A binder for the transcription elongation factor GreA faced a mixed chemical problem. The site, formed from strands, loops and a little helix, set nonpolar side chains beside charged ones. Covering the former sheds water favorably, whereas covering the latter is costly unless polar partners replace that water.

Target sequence: MTKINESPSRAGKKVYLTAQGLADAKTELAFLKNTRRSQIAEMIHQAREYGDLTENSEYDAALEEQAMVESRISELENILKGAKVISSQHTEDFVVIGSTVKIEMDDGIDEFTIVGRVEADPSKKRISNESPLGSALVGAKKGEEVDVATPIVRYKCRVLEIK

Starting binder, a 93-residue helical miniprotein: SEVELAKEMIKLIRKENLSEEEFKELEKLIQKLAEESMETFQGPLNYESQIKVREGSKKVFELIKDNLEEFRGKSDEQIIKKMMRVLIDVLLQ

This is the structural model for those sequences.
């Protein structure tokens, strides 16, 4: 049994990101601290005024979102403390940080851009070089097959294109 | 753990008759599993991505609920990979 869910954030690595990545991180942090945190605190405060919280699903959802927001704030603050700005260069010969890679997985073809941990944004097709998927792809060449495994799923991924 | 959440989800999917409470339990299991598995698979999720994963988990729940017999015929791995495909697709939109 292969364990792959060890935390990558404790690998002693410096945090590197592009100027845009730094700006994006600061923007997200500001939104969470200055806007979203207060919105959620107010939602929780209003829910407490009713006095019966054991059957209030909206209260439970608000508590869950508060935990998400506070966790992300802490993570962003730590990232920004150690951030170093770099310019990314890449090649079509093999996958590096900054590469856009088209891959074939068991269940489909997907395209991702490999970025540093702080620039990760899966909704924009940016995956972390420290994730199981990103770390398996870094250094791979076109046509190479790599294994990606989590506690519940295993994929074989083949690199189709590198841009 | 992701493994325990996956086992509980699959156990509920394979029950012949689910009560309303069991469907609610299934939905909550899917949401927790989606959040944990996507963070493990692709790395840390920013706030927008976390919201999308929650939206995707609702799509996974609806897909499973509406197609229970199809899912009962799948292996555990096939069920999990189908869930992951839906989540990846939602996240990339």
């Amino acid at each position: 049994m292969t364990k792959i869910n060890e935390s990558p954030s404790r690998a002693g690595k410096k945090v590197y990101l592009t100027a845009q990545g730094l700006a994006d991180a600061k923007t997200e942090l500001a939104f969470l601290k200055n806007t979203r945190r207060s919105q959620i605190a107010e939602m929780i405060h209003q829910a407490r005024e009713y006095g019966d919280l054991t059957e209030n699903s909206e209260y439970d959802a608000a508590l869950e979102e508060q935990a998400m927001v506070e966790s992300r704030i802490s993570e962003l603050e730590n990232i920004l403390k150690g951030a170093k700005v770099i310019s990314s260069q890449h090649t079509e010969d093999f996958v590096v940080i900054g590469s856009t890679v088209k891959i074939e997985m068991d269940d489909g073809i997907d395209e991702f851009t490999i970025v540093g941990r702080v620039e990760a944004d899966p909704s924009k097709k940016r995956i972390s070089n420290e994730s199981p998927l990103g770390s398996a792809l870094v250094g791979a060449k076109k046509g190479e097959e790599v294994d990606v495994a989590t506690p519940i799923v295993r994929y074989k991924c083949r690199v189709l294109e590198i841009k | 753990s992701e493994v325990e959440l996956a086992k509980e989800m699959i156990k509920l999917i394979r029950k012949e008759n689910l009560s309303e409470e069991e469907f609610k339990e299934l939905e909550k299991l899917i949401q927790k599993l989606a959040e944990e598995s996507m963070e493990t698979f692709q790395g840390p999720l920013n706030y927008e991505s976390q919201i999308k994963v929650r939206e995707g988990s609702k799509k996974v729940f609806e897909l499973i609920k509406d197609n229970l017999e199809e899912f009962r015929g799948k292996s555990d791995e096939q069920i999990i990979k189908k869930m992951m495909r839906v989540l990846i697709d939602v996240l990339l939109q």

All structures and binding effects here were computed, not measured in a laboratory. Each mutant was made from the best design so far, called the reference, and compared with it. Edits were always in the binder.

## Mutant 1: Lys81

The first edit was lysine 81 to glutamine, in helix 4. The lysine formed a salt bridge with target Asp106, lay against Val153 and Tyr155, and hydrogen-bonded to the Arg154 backbone. With this edit, predicted affinity fell. The mutant could not be placed on GreA with confidence, suggesting that the shorter, neutral glutamine could not replace lysine's reach and charge.

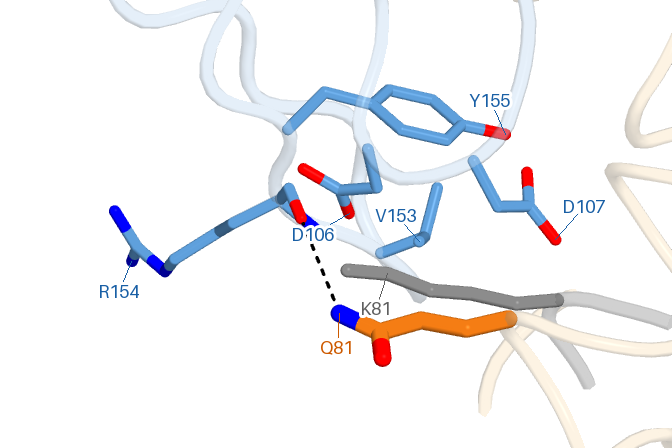
Lysine 81 to glutamine near target Asp106, Val153, Arg154 and Tyr155, with the old side chain gray, the new orange and target residues blue. The close-ups each come from a single predicted structure, whose polar contacts are dashed; a bond that most other predictions lack is treated as absent in the text.

## Mutant 2: Leu91 and Gln93

Leucine 91 to valine was paired with glutamine 93 to asparagine, at the binder's C-terminus. The leucine rested on target Pro122, and the glutamine grazed Ser123. The binder bearing both was predicted to stick better than the reference, and replaced it.

The new residues made only glancing contacts, but binder Ser49 and Leu92 now met target Pro122. Some contacts disappeared, including the hydrogen bond from binder Ser49 to target Asp121. Shorter side chains may have let the binder resettle around the proline, though neither edit could be credited alone.

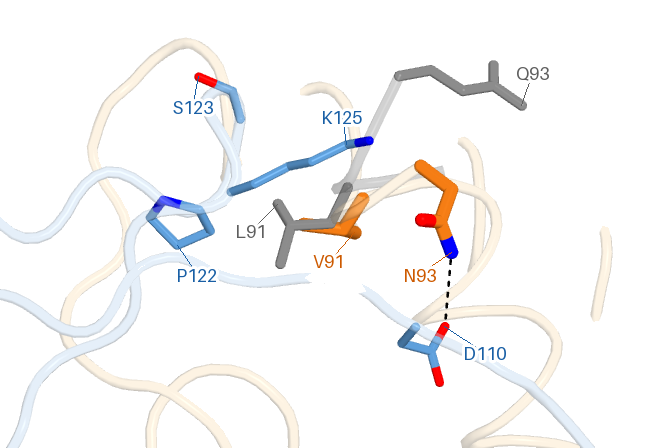
Leucine 91 to valine and glutamine 93 to asparagine near target Pro122, Ser123 and Lys125.

## Mutant 3: Arg85

Arginine 85 to valine altered a helix 4 residue that formed salt bridges with target Asp107 and Asp110. Versus the reference, this mutant was predicted to be much the weaker binder. No reliable binding arrangement emerged, probably because a short hydrocarbon offered the aspartates no countercharge.

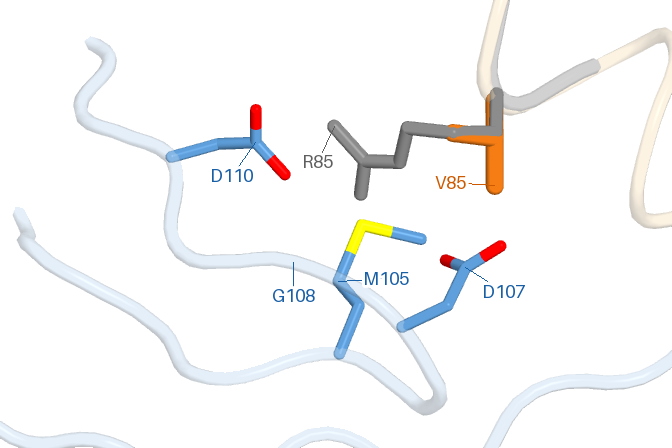
Arginine 85 to valine, overlaid on the earlier pose, near target Asp107 and Asp110.

## Mutant 4: Thr40 and Phe41

In helix 2, threonine 40 to serine accompanied phenylalanine 41 to leucine. Both old residues touched target Thr150; the phenylalanine also met Met105, Leu133 and Tyr155, and shared a backbone hydrogen bond with Leu133. Per the model, binding moved upward, and this became the reference.

Of those contacts, only Met105 was lost, while binder Glu2 and Leu33 reached target Ile152. The smaller pair perhaps allowed closer seating, but their contributions were not separated.

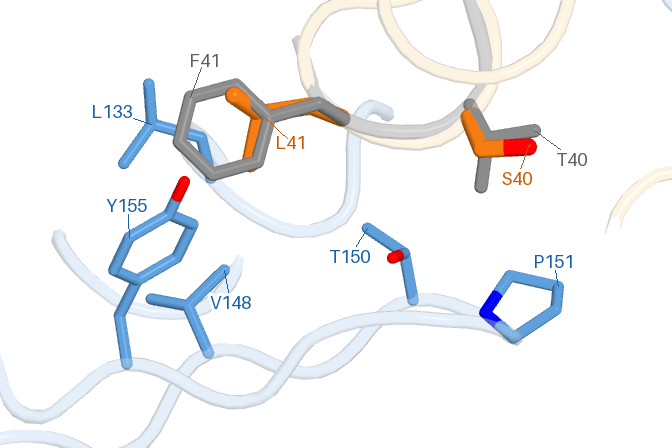
Threonine 40 to serine and phenylalanine 41 to leucine near target Leu133, Thr150 and Tyr155, with the old binder overlaid on the new pose.

## Mutant 5: Ser49 and Ile80

Serine 49 to histidine, in helix 3, came with isoleucine 80 to valine, in helix 4. The serine touched target Pro122 and hydrogen-bonded to the Ser123 backbone; the isoleucine met Ile152. When both were introduced, predicted binding weakened sharply. The nonpolar contacts survived but the hydrogen bond did not, making histidine the likelier, though unproven, cause.

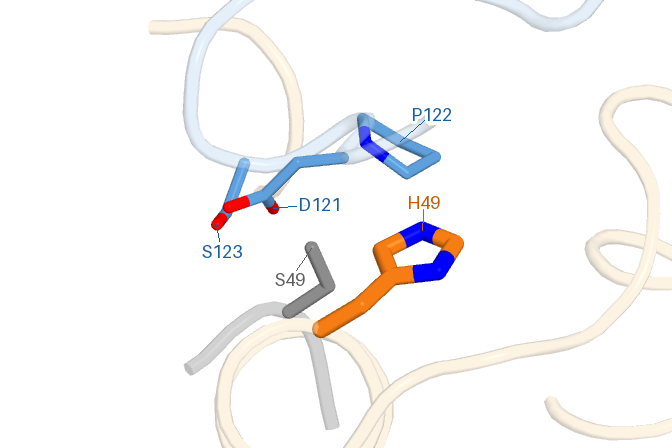
Serine 49 to histidine near target Asp121, Pro122 and Ser123.

## Mutant 6: Leu92

Leucine 92 to glutamate changed a helix 4 residue lying against target Pro122. The computed outcome was a less stable complex. The glutamate met target Phe112 and Lys125 instead, and approached Asp110, whose like charge probably repelled it.

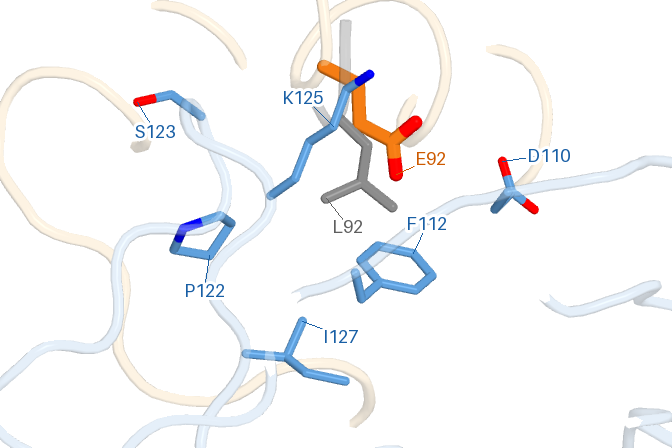
Leucine 92 to glutamate near target Asp110, Phe112, Pro122 and Lys125.

## Mutant 7: Ser49

Serine 49 to glutamate revisited the contact with target Pro122 and the Ser123 backbone. Through this edit, predicted affinity fell steeply. The hydrogen bond vanished, the carboxylate sat near target Asp121, and binder Gln42 and Val91 lost contacts. Both bulk and repulsion plausibly contributed.

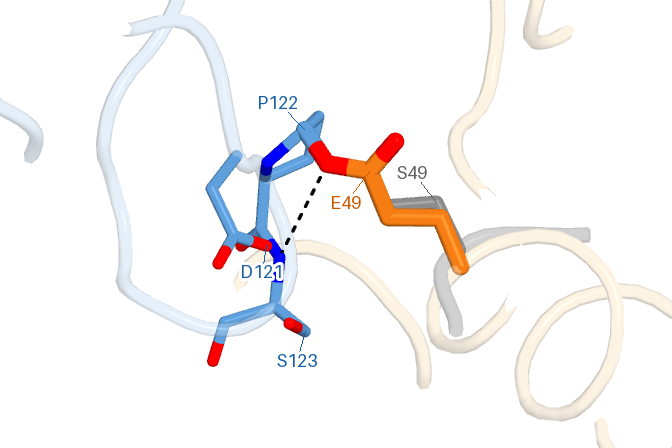
Serine 49 to glutamate beside target Asp121, Pro122 and Ser123.

## Mutant 8: Ser49

Serine 49 to isoleucine put a hydrocarbon against the same target loop. The binder bearing it was predicted to stick far worse than the reference. Isoleucine touched target Pro122 and Ser123 without hydrogen bonding, and contacts elsewhere again dropped away. Charge alone therefore could not explain this position: all three replacements were larger than serine and lost its backbone partner.

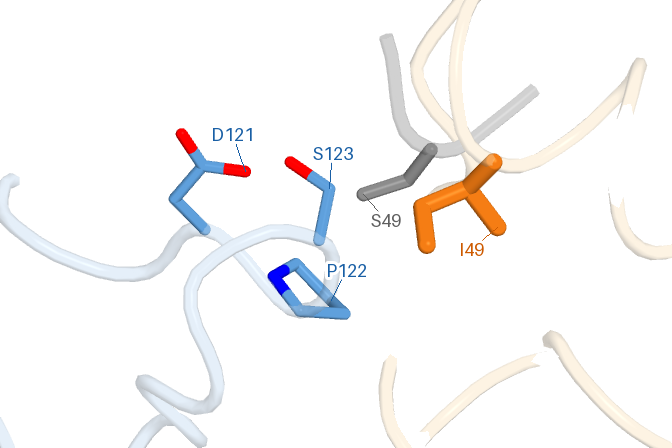
Serine 49 to isoleucine beside target Asp121, Pro122 and Ser123.

## Mutant 9: Ala6 and Glu48

Alanine 6 to lysine, in helix 1, was combined with glutamate 48 to isoleucine, in helix 3. The alanine brushed target Ile152; the glutamate paired with Lys124 while lying near the like-charged Asp121. Versus the reference, the mutant was modelled as a far weaker binder.

It bound in a different orientation, with Ile48 against target Ile152 and Lys6 making no lasting contact. Crowding at position 6 or the lost salt bridge could have been responsible.

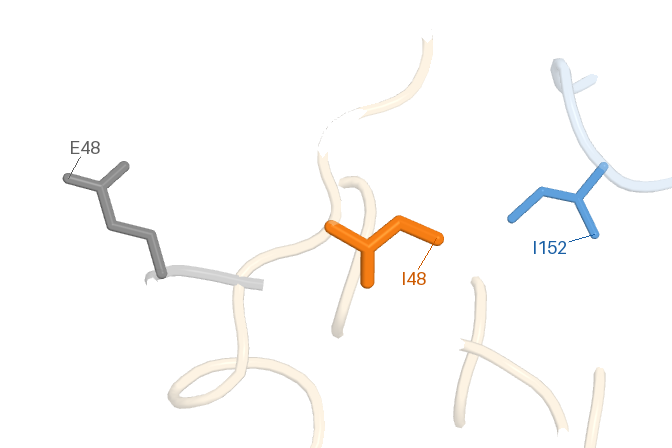
Glutamate 48 to isoleucine near target Ile152, with the old binder overlaid on the new pose.

## Mutant 10: Leu41

Leucine 41 to methionine exchanged the side chain lying against target Leu133, Thr150 and Tyr155. Per the model, binding moved downward. Methionine kept the same partners and the backbone hydrogen bond, so the contacts did not explain the loss. Its greater flexibility may have been costly to restrain.

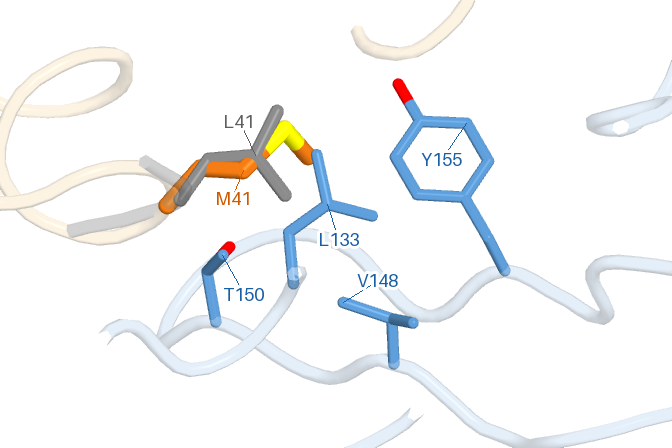
Leucine 41 to methionine near target Leu133, Thr150 and Tyr155.

## Mutant 11: Leu33 and Arg85

Leucine 33 to glutamine, in helix 2, accompanied arginine 85 to methionine. The leucine rested on target Ile152; the arginine touched Gly108 and paired with Asp107 and Asp110. Once these edits were introduced, predicted binding weakened greatly.

Gln33 only skimmed target Ile152, while Met85 met Asp106 and Tyr155 without salt bridges. As with valine, losing the charge probably mattered, although the glutamine may have shared the blame.

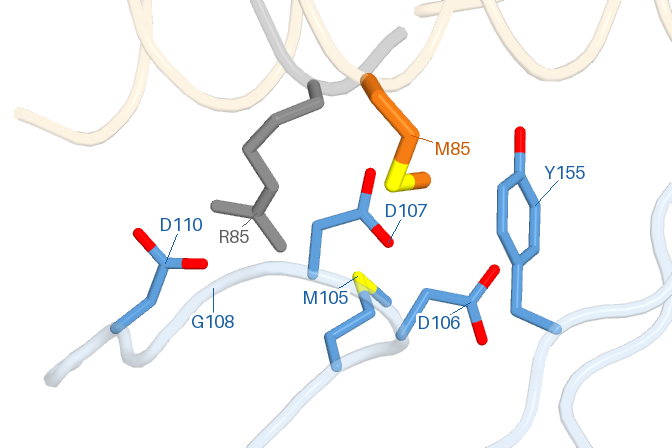
Arginine 85 to methionine near target Asp106, Asp107, Asp110 and Tyr155.

## Mutant 12: Glu39

Glutamate 39 to glutamine neutralized a helix 2 residue with no persistent target partner. The computed outcome was an essentially unchanged complex, and the reference stood. Glutamine also found no partner. Binder Arg85 lost its bridge to target Asp107, hinting that its pairing with Asp110 could suffice.

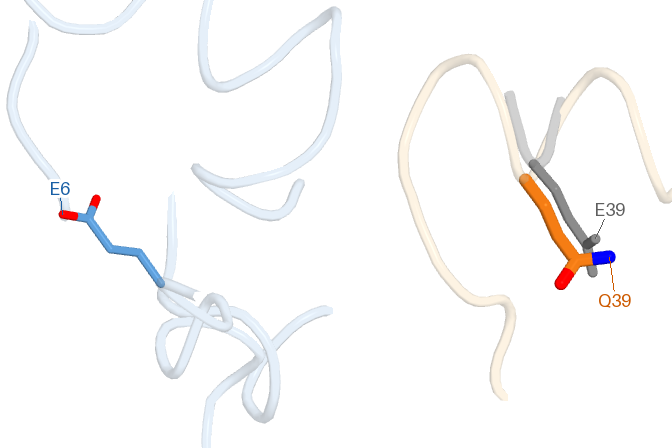
Glutamate 39 to glutamine, shown with target Glu6.

## Mutant 13: Asn46 and Arg54

Asparagine 46 to threonine, in a loop, came with arginine 54 to valine, in helix 3. The asparagine hydrogen-bonded to target Asp121, and the arginine paired with Glu64. With these edits, predicted affinity held roughly steady, and neither was kept. Threonine preserved the hydrogen bond, while valine made no lasting contact. The Glu64 bridge seemed dispensable, unless threonine offset its loss.

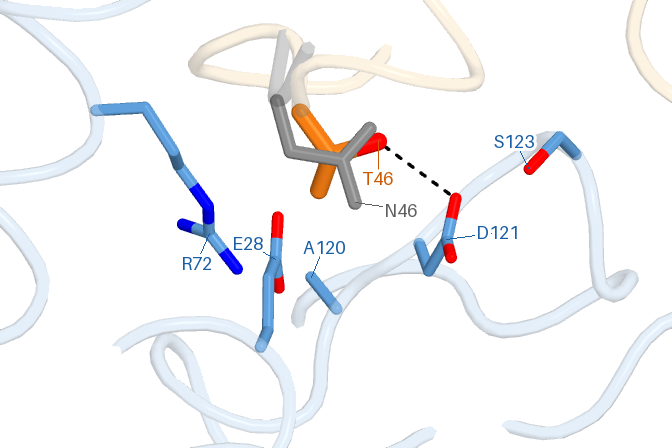
Asparagine 46 to threonine near target Ala120, Asp121 and Ser123.

## Mutant 14: Gln42

Glutamine 42 to phenylalanine altered a helix 2 residue touching target Pro122 and Ile127. The binder bearing it was predicted to stick better than the reference, and took its place.

The ring kept both partners and added target Leu133, probably suiting this nonpolar patch better than an amide. Binder Met84 and Leu92 also gained contacts, with target Val153 and Asp110 respectively, while binder Leu41 left target Tyr155.

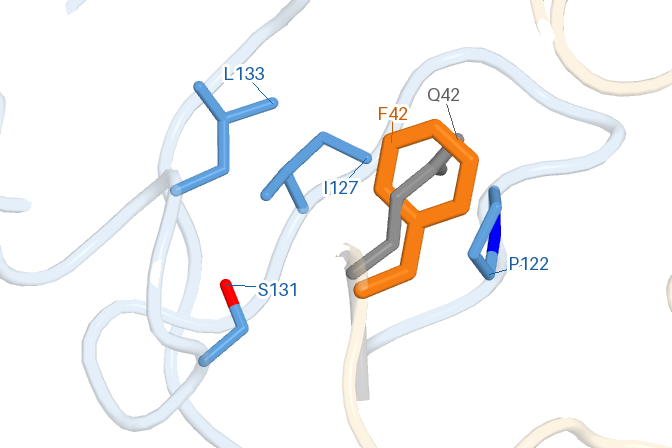
Glutamine 42 to phenylalanine near target Pro122, Ile127 and Leu133.

## Mutant 15: Ile88

Isoleucine 88 to histidine changed a helix 4 residue in light contact with target Met105, Asp110 and Tyr155. Versus the reference, this mutant was predicted to bind far more weakly. Histidine did hydrogen-bond to target Asp110, but that may not have repaid the cost of accommodating and dehydrating a polar ring.

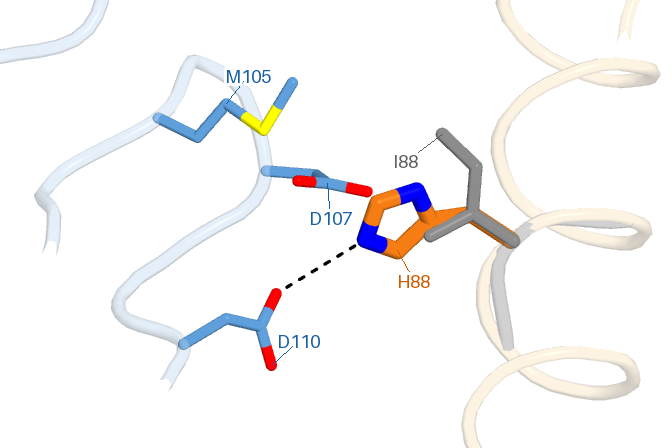
Isoleucine 88 to histidine near target Met105, Asp107 and Asp110, with the old binder overlaid on the new pose.

## Mutant 16: Val3 and Leu41

Valine 3 to threonine, in helix 1, was paired with leucine 41 to isoleucine. The valine touched target Pro151; the leucine met Thr150 and the Leu133 backbone. Per the model, binding moved neither up nor down appreciably, so the reference remained.

Thr3 made only faint contacts, whereas Ile41 kept leucine's and added contact with target Leu133 beyond the hydrogen bond. Both edits may have been neutral, or their effects may have cancelled.

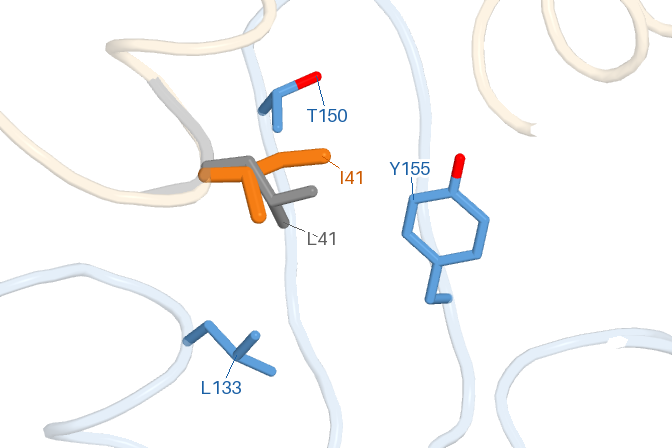
Leucine 41 to isoleucine near target Leu133, Thr150 and Tyr155, with the old binder overlaid on the new pose.

## What the predictions favored

The best design was mutant 14, carrying Ser40, Leu41, Phe42, Val91 and Asn93. It was predicted to bind far better than the starting design, with a confidently modelled interface.

Final sequence: SEVELAKEMIKLIRKENLSEEEFKELEKLIQKLAEESMESLFGPLNYESQIKVREGSKKVFELIKDNLEEFRGKSDEQIIKKMMRVLIDVVLN

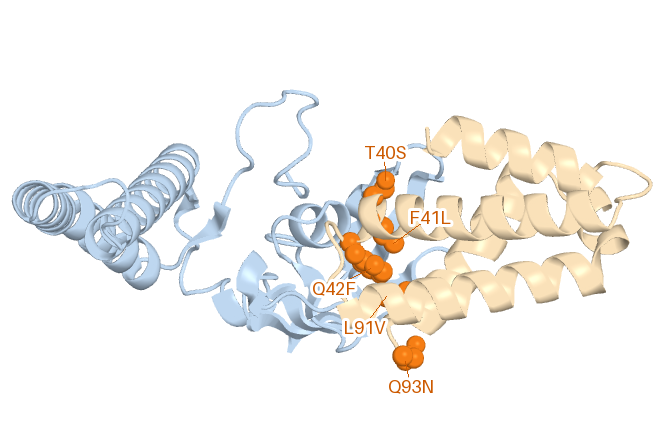
The final complex, with the target pale blue, the binder pale orange and side chains differing from the start as orange spheres.

The predictions favored positive charge at binder positions 81 and 85, facing target Asp106 and Asp110, and a small hydrogen-bonding serine at 49, against the target's Asp121–Ser123 loop. They favored nonpolar side chains alongside: phenylalanine at 42 across target Pro122, Ile127 and Leu133, leucine or possibly isoleucine at 41, isoleucine at 88 and leucine at 92. Smaller residues at 40, 41, 91 and 93 helped in the pairs tested.

They disfavored neutralizing 81 or 85, enlarging 49, introducing acids beside the target's aspartates, and placing methionine at 41 or histidine at 88.